The target is carbonic anhydrase from Chaetothyriales.

Target sequence: MAASAAKDSSRIDQLLKANSVFAQTWPTPPTMVQMRAASEGGILVLTCMDPRVVPEQFFPNARIAVFRNAGGRYSPDVVRTAATLRKLMGDKPGAVTTVIVVHHTDCGMTHLTNKEIQDDIVAKFPAEAETAKAINFGCFTGEDLVKSIKEDVEALKAEEILKGIEIVGFALDTVTGLLSAV

Starting minibinder sequence: MSEEQFEIFENNLKKLDFHLDIAEKVVKNTDDFELAKETVKDFKKRQKKIYRVFLKTEGEDVKILLYKLYLIKKKYEKMKKEKFEKKFKKYLN

Modelled complex:
Amino acid sequence: MAASAAKDSSRIDQLLKANSVFAQTWPTPPTMVQMRAASEGGILVLTCMDPRVVPEQFFPNARIAVFRNAGGRYSPDVVRTAATLRKLMGDKPGAVTTVIVVHHTDCGMTHLTNKEIQDDIVAKFPAEAETAKAINFGCFTGEDLVKSIKEDVEALKAEEILKGIEIVGFALDTVTGLLSAV
Amino acid sequence: MSEEQFEIFENNLKKLDFHLDIAEKVVKNTDDFELAKETVKDFKKRQKKIYRVFLKTEGEDVKILLYKLYLIKKKYEKMKKEKFEKKFKKYLN
């Protein structure tokens, strides 16, 4: 098939075209006031940025907030986000905020090492070698999947400002879509 | 319509259905009549907007989407009558 206008379009133009179709039937979501009134406590899912890992799909029909990064790893910004969600969606007697850590099999972070990423940065930006070496990218081996989840759950539990927040971990089997408690 | 467009519209219907569950929770949880009234009104506006788009959409497959929307509309009418109007009846006459 010869090149078409669709094949010659920039990647961004193609995304915007798909967005215009999406918006035609987009149901305007409830307002924040309505969302807060409906809430019985927020759920924050911390998980991998991998496009195969979609919390809205494996927790269908649930009101969840999603925090994604490479590997679904703990960071101080997860703490900031969880504390924010507690106040935003849990400002009622009896409300319970929950953080759910989900790491998955065949995660991209099991296909790389910290050193490989650091070396790539140094090769591209030699003057930034100290910056690259200072970053912990959170890579782990596939056999350490459960350990990686426990580490991040324990890091969140150790945060005093998150006291009272329920923190749990699951492993997602990327092949079957099934969650297992950790 | 294209397969991609159908999937997009079907996913938006699932979002609308989920928003109905949220609207029901607002009605259950609040004693603020104006908030509850606005919530019910906003849902109806969303449902009507989607209906008008479907009426302008060509293809046999839009009939599937219209049926799914009809089912959501019936859920809405039941919630409005049995939850909203019952709870706030002193404000509605």
């Amino acid at each position: 098939m010869a090149a078409s206008a669709a094949k010659d379009s920039s990647r961004i133009d193609q995304l915007l075209k798909a967005n215009s179709v999406f918006a035609q039937t987009w149901p305007t979501p409830p307002t924040m006031v309505q969302m807060r009134a409906a809430s019985e406590g927020g759920i924050l899912v911390l998980t991998c940025m991998d496009p195969r890992v979609v919390p809205e799909q494996f927790f269908p029909n649930a009101r969840i907030a999603v925090f994604r990064n490479a590997g679904g790893r703990y960071s101080p910004d997860v703490v900031r986000t969880a504390a924010t969600l507690r106040k935003l969606m849990g400002d009622k007697p009896g409300a319970v905020t929950t953080v759910i850590v989900v790491h998955h099999t065949d995660c991209g972070m099991t296909h790389l090492t910290n050193k490989e990423i650091q070396d790539d940065i140094v090769a591209k930006f030699p003057a930034e070698a100290e910056t690259a070496k200072a970053i912990n990218f959170g890579c782990f081996t596939g056999e350490d999947l459960v350990k990686s989840i426990k580490e991040d759950v324990e890091a969140l539990k150790a945060e005093e400002i998150l006291k009272g927040i329920e923190i749990v971990g699951f492993a997602l089997d990327t092949v079957t879509g099934l969650l297992s408690a950790v | 319509m294209s397969e991609e467009q159908f999937e997009i519209f079907e996913n938006n219907l699932k979002k609308l259905d989920f928003h109905l569950d949220i609207a029901e929770k607002v009605v259950k949880n609040t004693d603020d009549f104006e908030l509850a009234k606005e919530t019910v009104k906003d849902f109806k506006k969303r449902q009507k907007k989607i209906y008008r788009v479907f009426l302008k959409t060509e293809g046999e497959d839009v009939k599937i989407l219209l049926y799914k929307l009809y089912l959501i509309k019936k859920k809405y009418e039941k919630m409005k009558k049995e939850k909203f109007e019952k709870k706030f009846k002193k404000y509605l006459n």

All structures and binding effects here are computed rather than measured, so they may be mistaken.

## Mutant 1

Here Lys25His/Leu35Tyr is examined, and predicted binding is greatly diminished. In the starting binder, Lys25 rests on target Ala38 near the positive Arg63, while binder Leu35 touches target Val33. The mutant cannot be placed reliably on the target, so neither edit can be singled out.

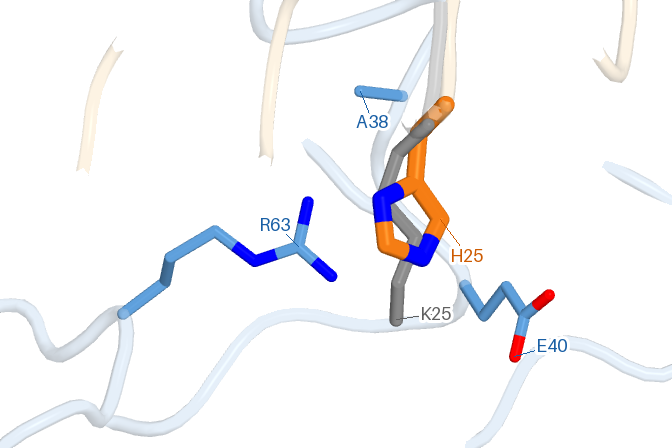
Lys25His beside target Ala38, Glu40 and Arg63, with the old side chain gray, the new one orange and target residues blue. In every panel, a dashed line is a polar contact in that particular model; the text goes by what most predictions agree on, which may be fewer bonds.

## Mutant 2

For Gln5Arg/Val53Met, the computed verdict is detrimental. Binder Gln5 touches target Val21, whereas arginine finds no steady partner. Methionine at 53 keeps the valine's contact with target Thr25 but loses Gln24. Binder Ile8 and Phe9 also leave target Val21, suggesting that the start of helix 1 is less well seated.

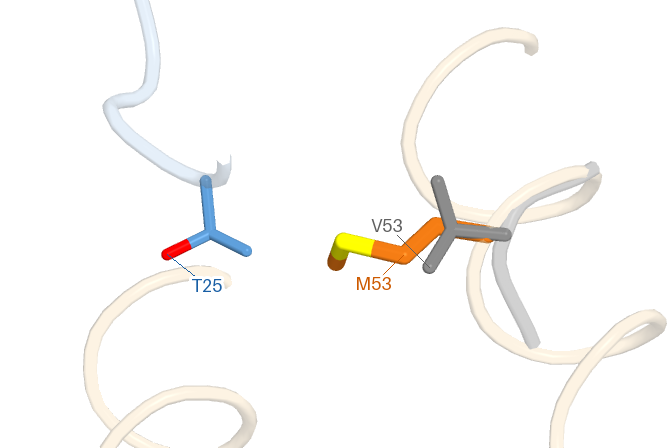
Val53Met beside target Thr25, with the old binder laid onto the new pose.

## Mutant 3

With Lys25Tyr, the binder is predicted to bind less readily. Tyrosine removes a positive charge near target Arg63 and lies against Ala38, Glu40 and Arg63, while binder Lys28 gains a salt bridge to target Glu40. These changes look favorable and do not explain the loss.

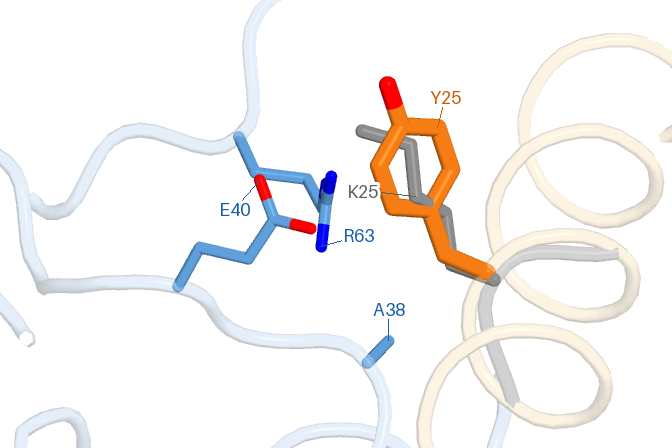
Lys25Tyr with target Ala38, Glu40 and Arg63.

## Mutant 4

On this prediction, Leu35Lys/Lys49Ile would make binding much weaker. A charge replaces the binder leucine that covers target Val33, and a hydrophobic group replaces a lysine that grazes target Ala23, Gln24 and Trp26. Putting charge against valine may be costly, but no reliable pose emerges to check this.

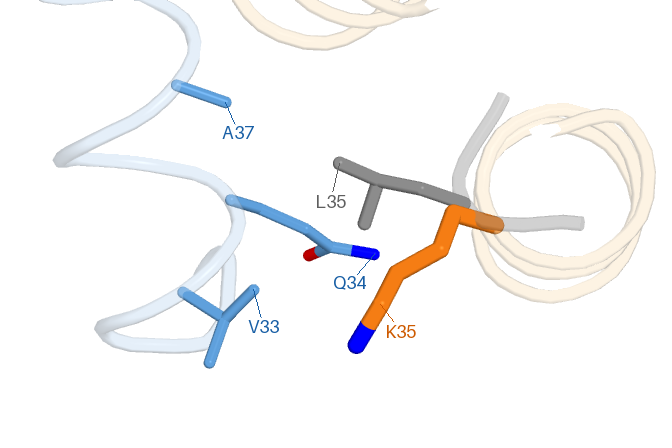
Leu35Lys near target Val33, Gln34 and Ala37.

## Mutant 5

The modelled grip of the Phe9Leu mutant loosens. The binder's phenylalanine spans target Val21, Gln24 and Thr25, while leucine reaches only Thr25. The smaller side chain probably covers too little of this target helix.

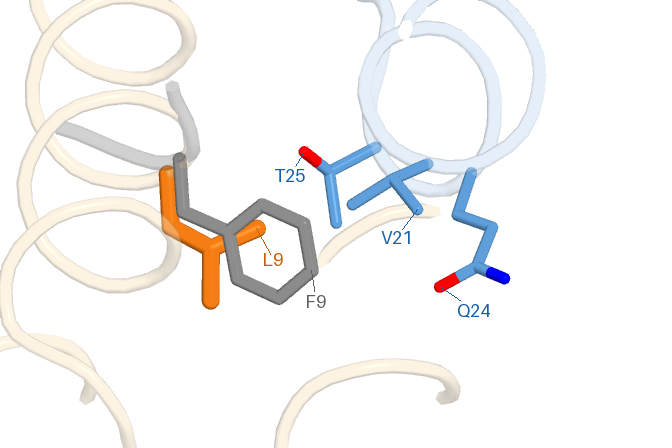
Phe9Leu facing target Val21, Gln24 and Thr25.

## Mutant 6

Here Asn12Pro is examined, and computed binding is sharply diminished. Binder Asn12 hydrogen bonds to target Thr25 and the backbone of Phe22, and also nestles against Trp26 and Pro27. Proline keeps only the packing against Thr25 and Pro27. It cannot donate a hydrogen bond and may also distort helix 1.

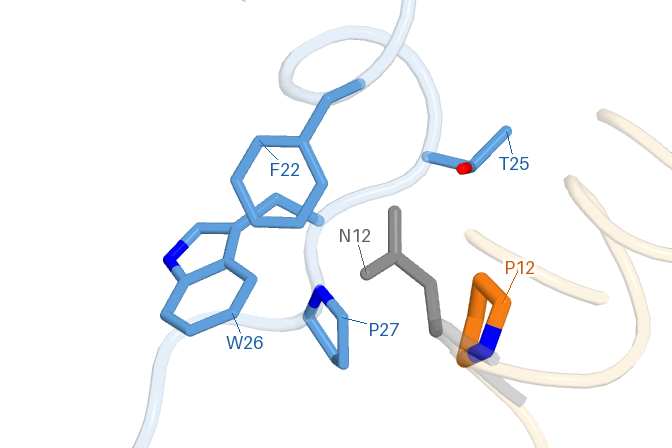
Asn12Pro among target Phe22, Thr25, Trp26 and Pro27.

## Mutant 7

For Phe18Met, the predicted verdict is inconsequential. The binder's ring lies against target Asn61, Ala62 and Arg63; with methionine, a backbone hydrogen bond to Arg63 appears instead. Binder His19 also gains a bond to the backbone of target Pro27, so gains may offset losses. The edit is not kept.

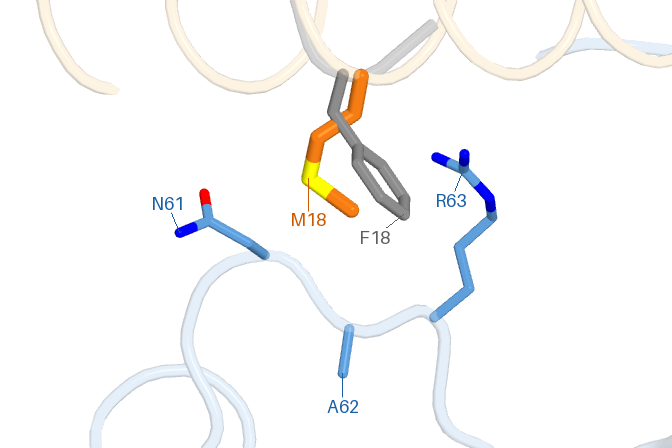
Phe18Met beside target Asn61, Ala62 and Arg63.

## Mutant 8

With Gln5Tyr/Phe54Ser, the binder is expected to bind less readily. Tyrosine preserves the contact with target Val21, but serine gives up the phenylalanine's hold on target Thr25. Losing that ring is a plausible cause, although binder Phe9 also slips off target Val21 and Gln24, and the edits are not tested separately.

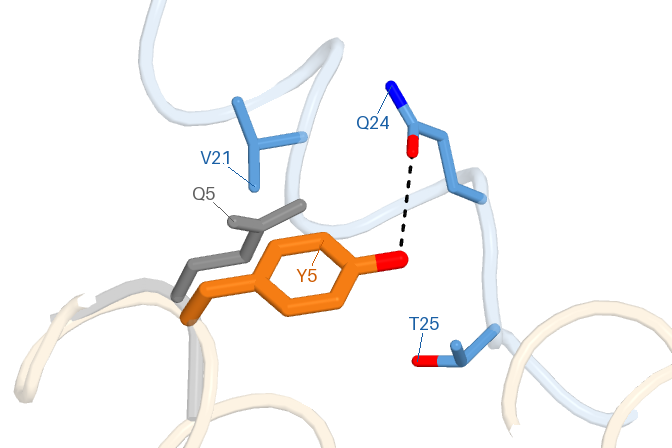
Gln5Tyr near target Val21, Gln24 and Thr25.

## Mutant 9

On this prediction, Asn12Val/Phe18Tyr would make binding weaker. Valine, like proline, touches target Thr25 and Pro27 without the asparagine's hydrogen bonds. Tyrosine at 18 retains only target Arg63. Both replacements of binder Asn12 point to a need for its amide, though the second edit may contribute here.

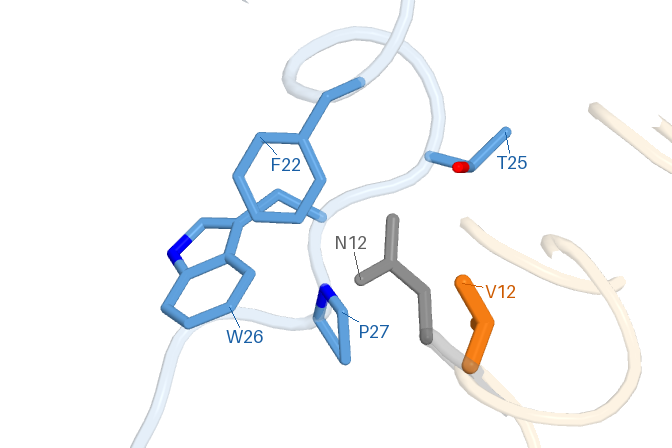
Asn12Val among target Phe22, Thr25, Trp26 and Pro27.

## Mutant 10

The computed grip of the Lys15Ser mutant tightens. Binder Lys15 leans on target Trp26 and Pro27, whereas serine touches only Pro27. The contacts alone do not explain the gain; perhaps a small, neutral residue is easier to accommodate beside these rings than a long, charged one. This mutant replaces the starting binder as the best design so far.

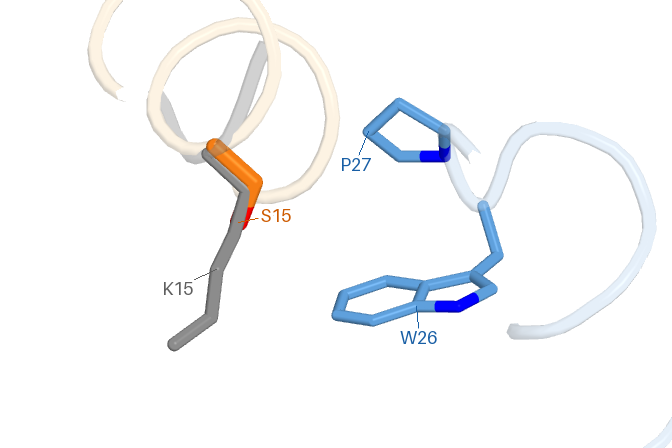
Lys15Ser beside target Trp26 and Pro27.

## Mutant 11

Here Phe18Leu/Asn29Asp is examined, and predicted binding falls far below that of the best design so far. Leucine only brushes target Arg63, where phenylalanine meets both Ala62 and Arg63. Binder Asn29 hydrogen bonds to the backbone of target Ala37 and Ala38. Aspartate loses those bonds and sits near the negative target Glu40, costs that new salt bridges, including its own to target Lys92, apparently cannot repay.

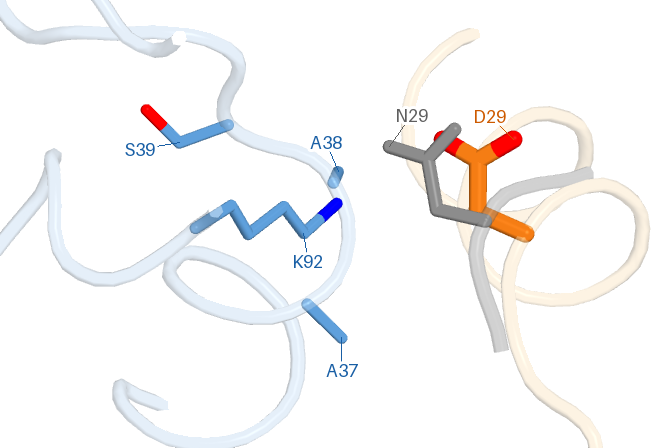
Asn29Asp with target Ala37, Ala38, Ser39 and Lys92.

## Mutant 12

For His19Tyr/Ile50Met, the modelled verdict is beneficial. Tyrosine keeps the histidine's contacts with target Pro29 and Pro30 but not Pro27, and methionine touches target Thr25 as isoleucine does. Nearby, binder Ser15 gains target Trp26 and binder Phe18 gains target Pro30 and Met35, although binder Asp42 loses its hydrogen bond to target Gln34. Better overall seating may account for the gain, and both edits are carried forward.

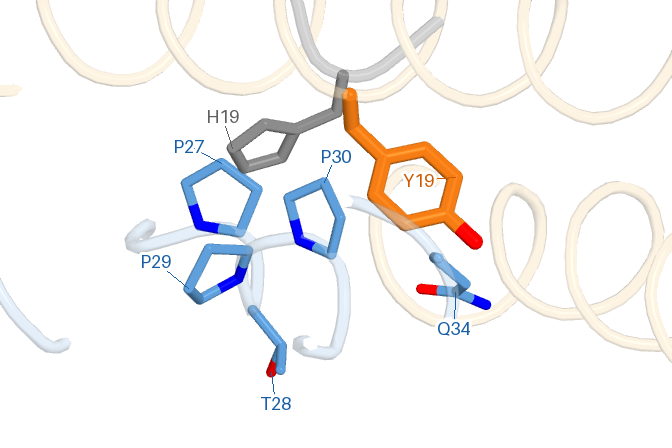
His19Tyr along target Pro27, Thr28, Pro29, Pro30 and Gln34.

## Mutant 13

With Arg46Gln/Val53Ala, the binder is predicted to bind more readily. Glutamine preserves the arginine's packing against target Pro27 and Thr28 and its bond to the Thr28 backbone, and adds a hydrogen bond to that threonine. Alanine largely withdraws from target Gln24 and Thr25, while binder Asp42 regains its bond to target Gln34. The added hydrogen bonding may be responsible, though neither edit is isolated. Both join the best design so far.

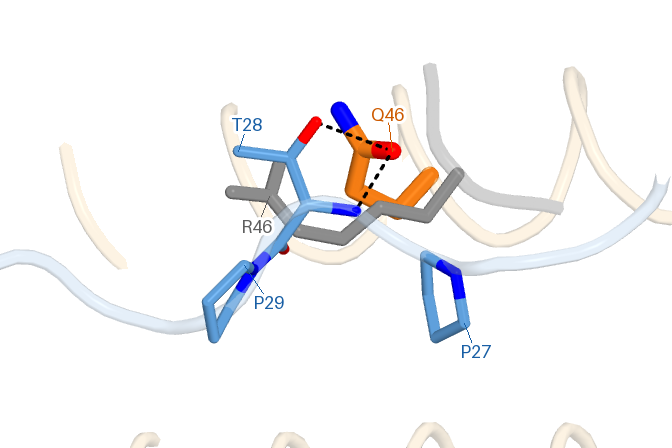
Arg46Gln beside target Pro27, Thr28 and Pro29.

## Mutant 14

On this prediction, Tyr19Asn/Asp21Glu would leave binding about the same. Asparagine stays on target Pro30 but trades the ring's packing against Thr28 and Pro29 for a bond to the Thr28 backbone. Glutamate forms a salt bridge with target Arg63, which the shorter aspartate scarcely reaches. Polar gains seem to balance lost packing, and the pair is set aside.

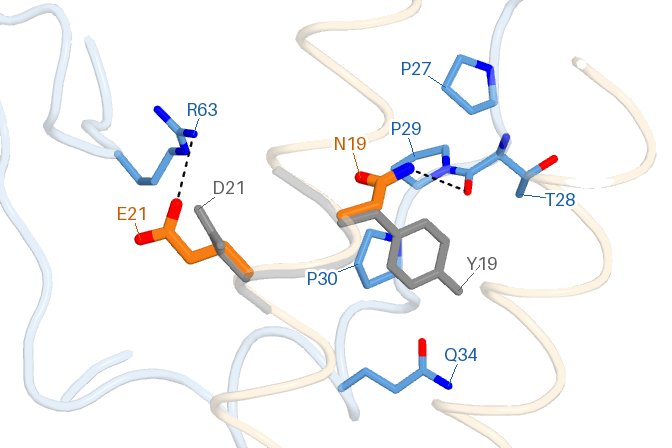
Tyr19Asn/Asp21Glu with target Pro27 to Pro30, Gln34 and Arg63.

## Mutant 15

The predicted grip of the Gln46Met mutant loosens. Methionine still lies against target Pro27 and Thr28 but makes none of the glutamine's hydrogen bonds. Because the side chains are similar in size, this single edit is good evidence that those bonds matter.

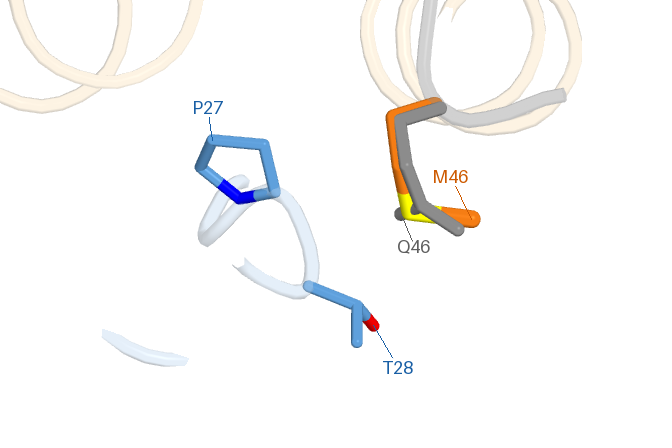
Gln46Met beside target Pro27 and Thr28.

## Mutant 16

Here Phe9Tyr/Tyr19Phe is examined, and modelled binding is essentially unaffected. Tyrosine at 9 loses target Val21 but keeps Gln24 and Thr25, adding a hydrogen bond to Gln24. Phenylalanine at 19 covers target Thr28, Pro29 and Pro30 just as tyrosine does, suggesting that the hydroxyl is dispensable there. Neither edit is kept.

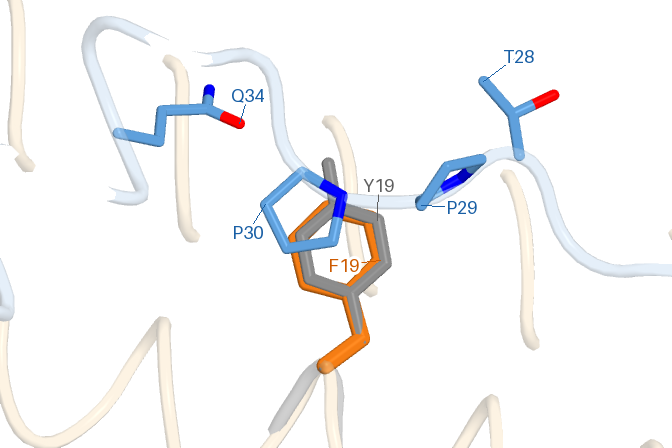
Tyr19Phe along target Thr28, Pro29, Pro30 and Gln34.

## Mutant 17

For Lys28Asn/Phe54Asn, the computed verdict is strongly detrimental. Binder position 28 loses only a glancing contact with target Glu40, while position 54 goes from packing against target Thr25 to hardly reaching it. As with serine at 54, removal of the ring is the likely cause, though both tests include another edit.

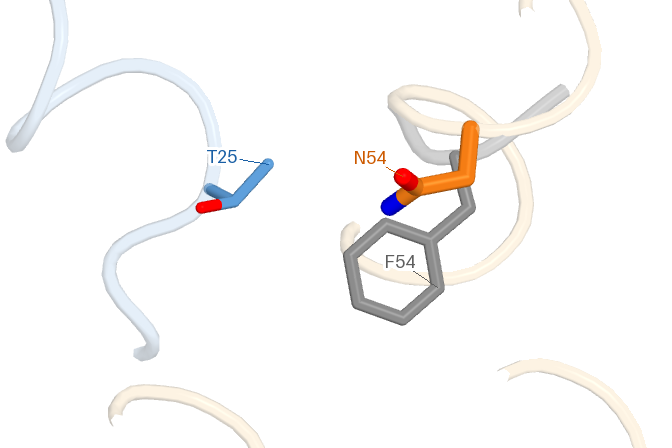
Phe54Asn beside target Thr25.

## The resulting design

The best design overall is mutant 13, which carries Lys15Ser/His19Tyr/Arg46Gln/Ile50Met/Val53Ala. It is predicted to bind far better than the starting binder, and its interface is modelled with confidence.

Final sequence: MSEEQFEIFENNLKSLDFYLDIAEKVVKNTDDFELAKETVKDFKKQQKKMYRAFLKTEGEDVKILLYKLYLIKKKYEKMKKEKFEKKFKKYLN

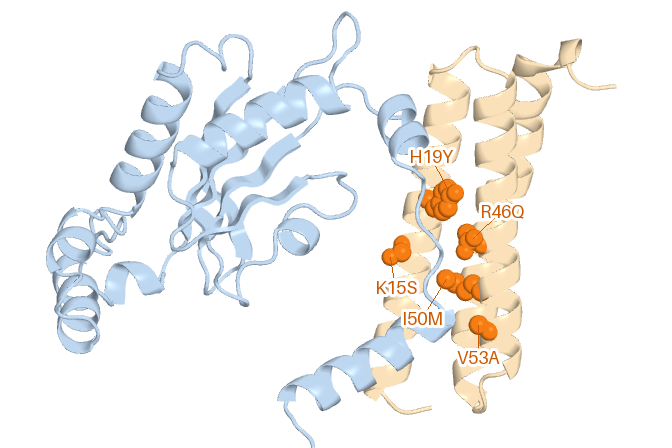
The whole final complex, with the target pale blue, the binder pale orange and side chains that differ from the start as orange spheres.

## What this target wants

The predictions favor neutral amides that hydrogen bond to the target's backbone: binder Asn12 at target Phe22, binder Gln46 at target Thr28 and, less certainly, binder Asn29 at target Ala37 and Ala38. They also favor aromatic rings at binder positions 9 and 54, flanking target Thr25, and serine over lysine at 15, beside target Trp26 and Pro27.

Binder positions 18 and 19 are more tolerant. Methionine matches phenylalanine at 18, while tyrosine, phenylalanine and asparagine fare similarly at 19 in the combinations tried. Binder Met50 and Ala53 are supported only as members of pairs.

The predictions argue against removing the amide hydrogen bonds, placing proline at 12, shrinking the rings at 9 and 54, or replacing binder Lys25 with a ring. Changes to binder Leu35 also warrant caution, although both come paired with other edits. New salt bridges do not accompany any predicted improvement, so well-placed hydrogen bonds and close packing appear to be the better priorities.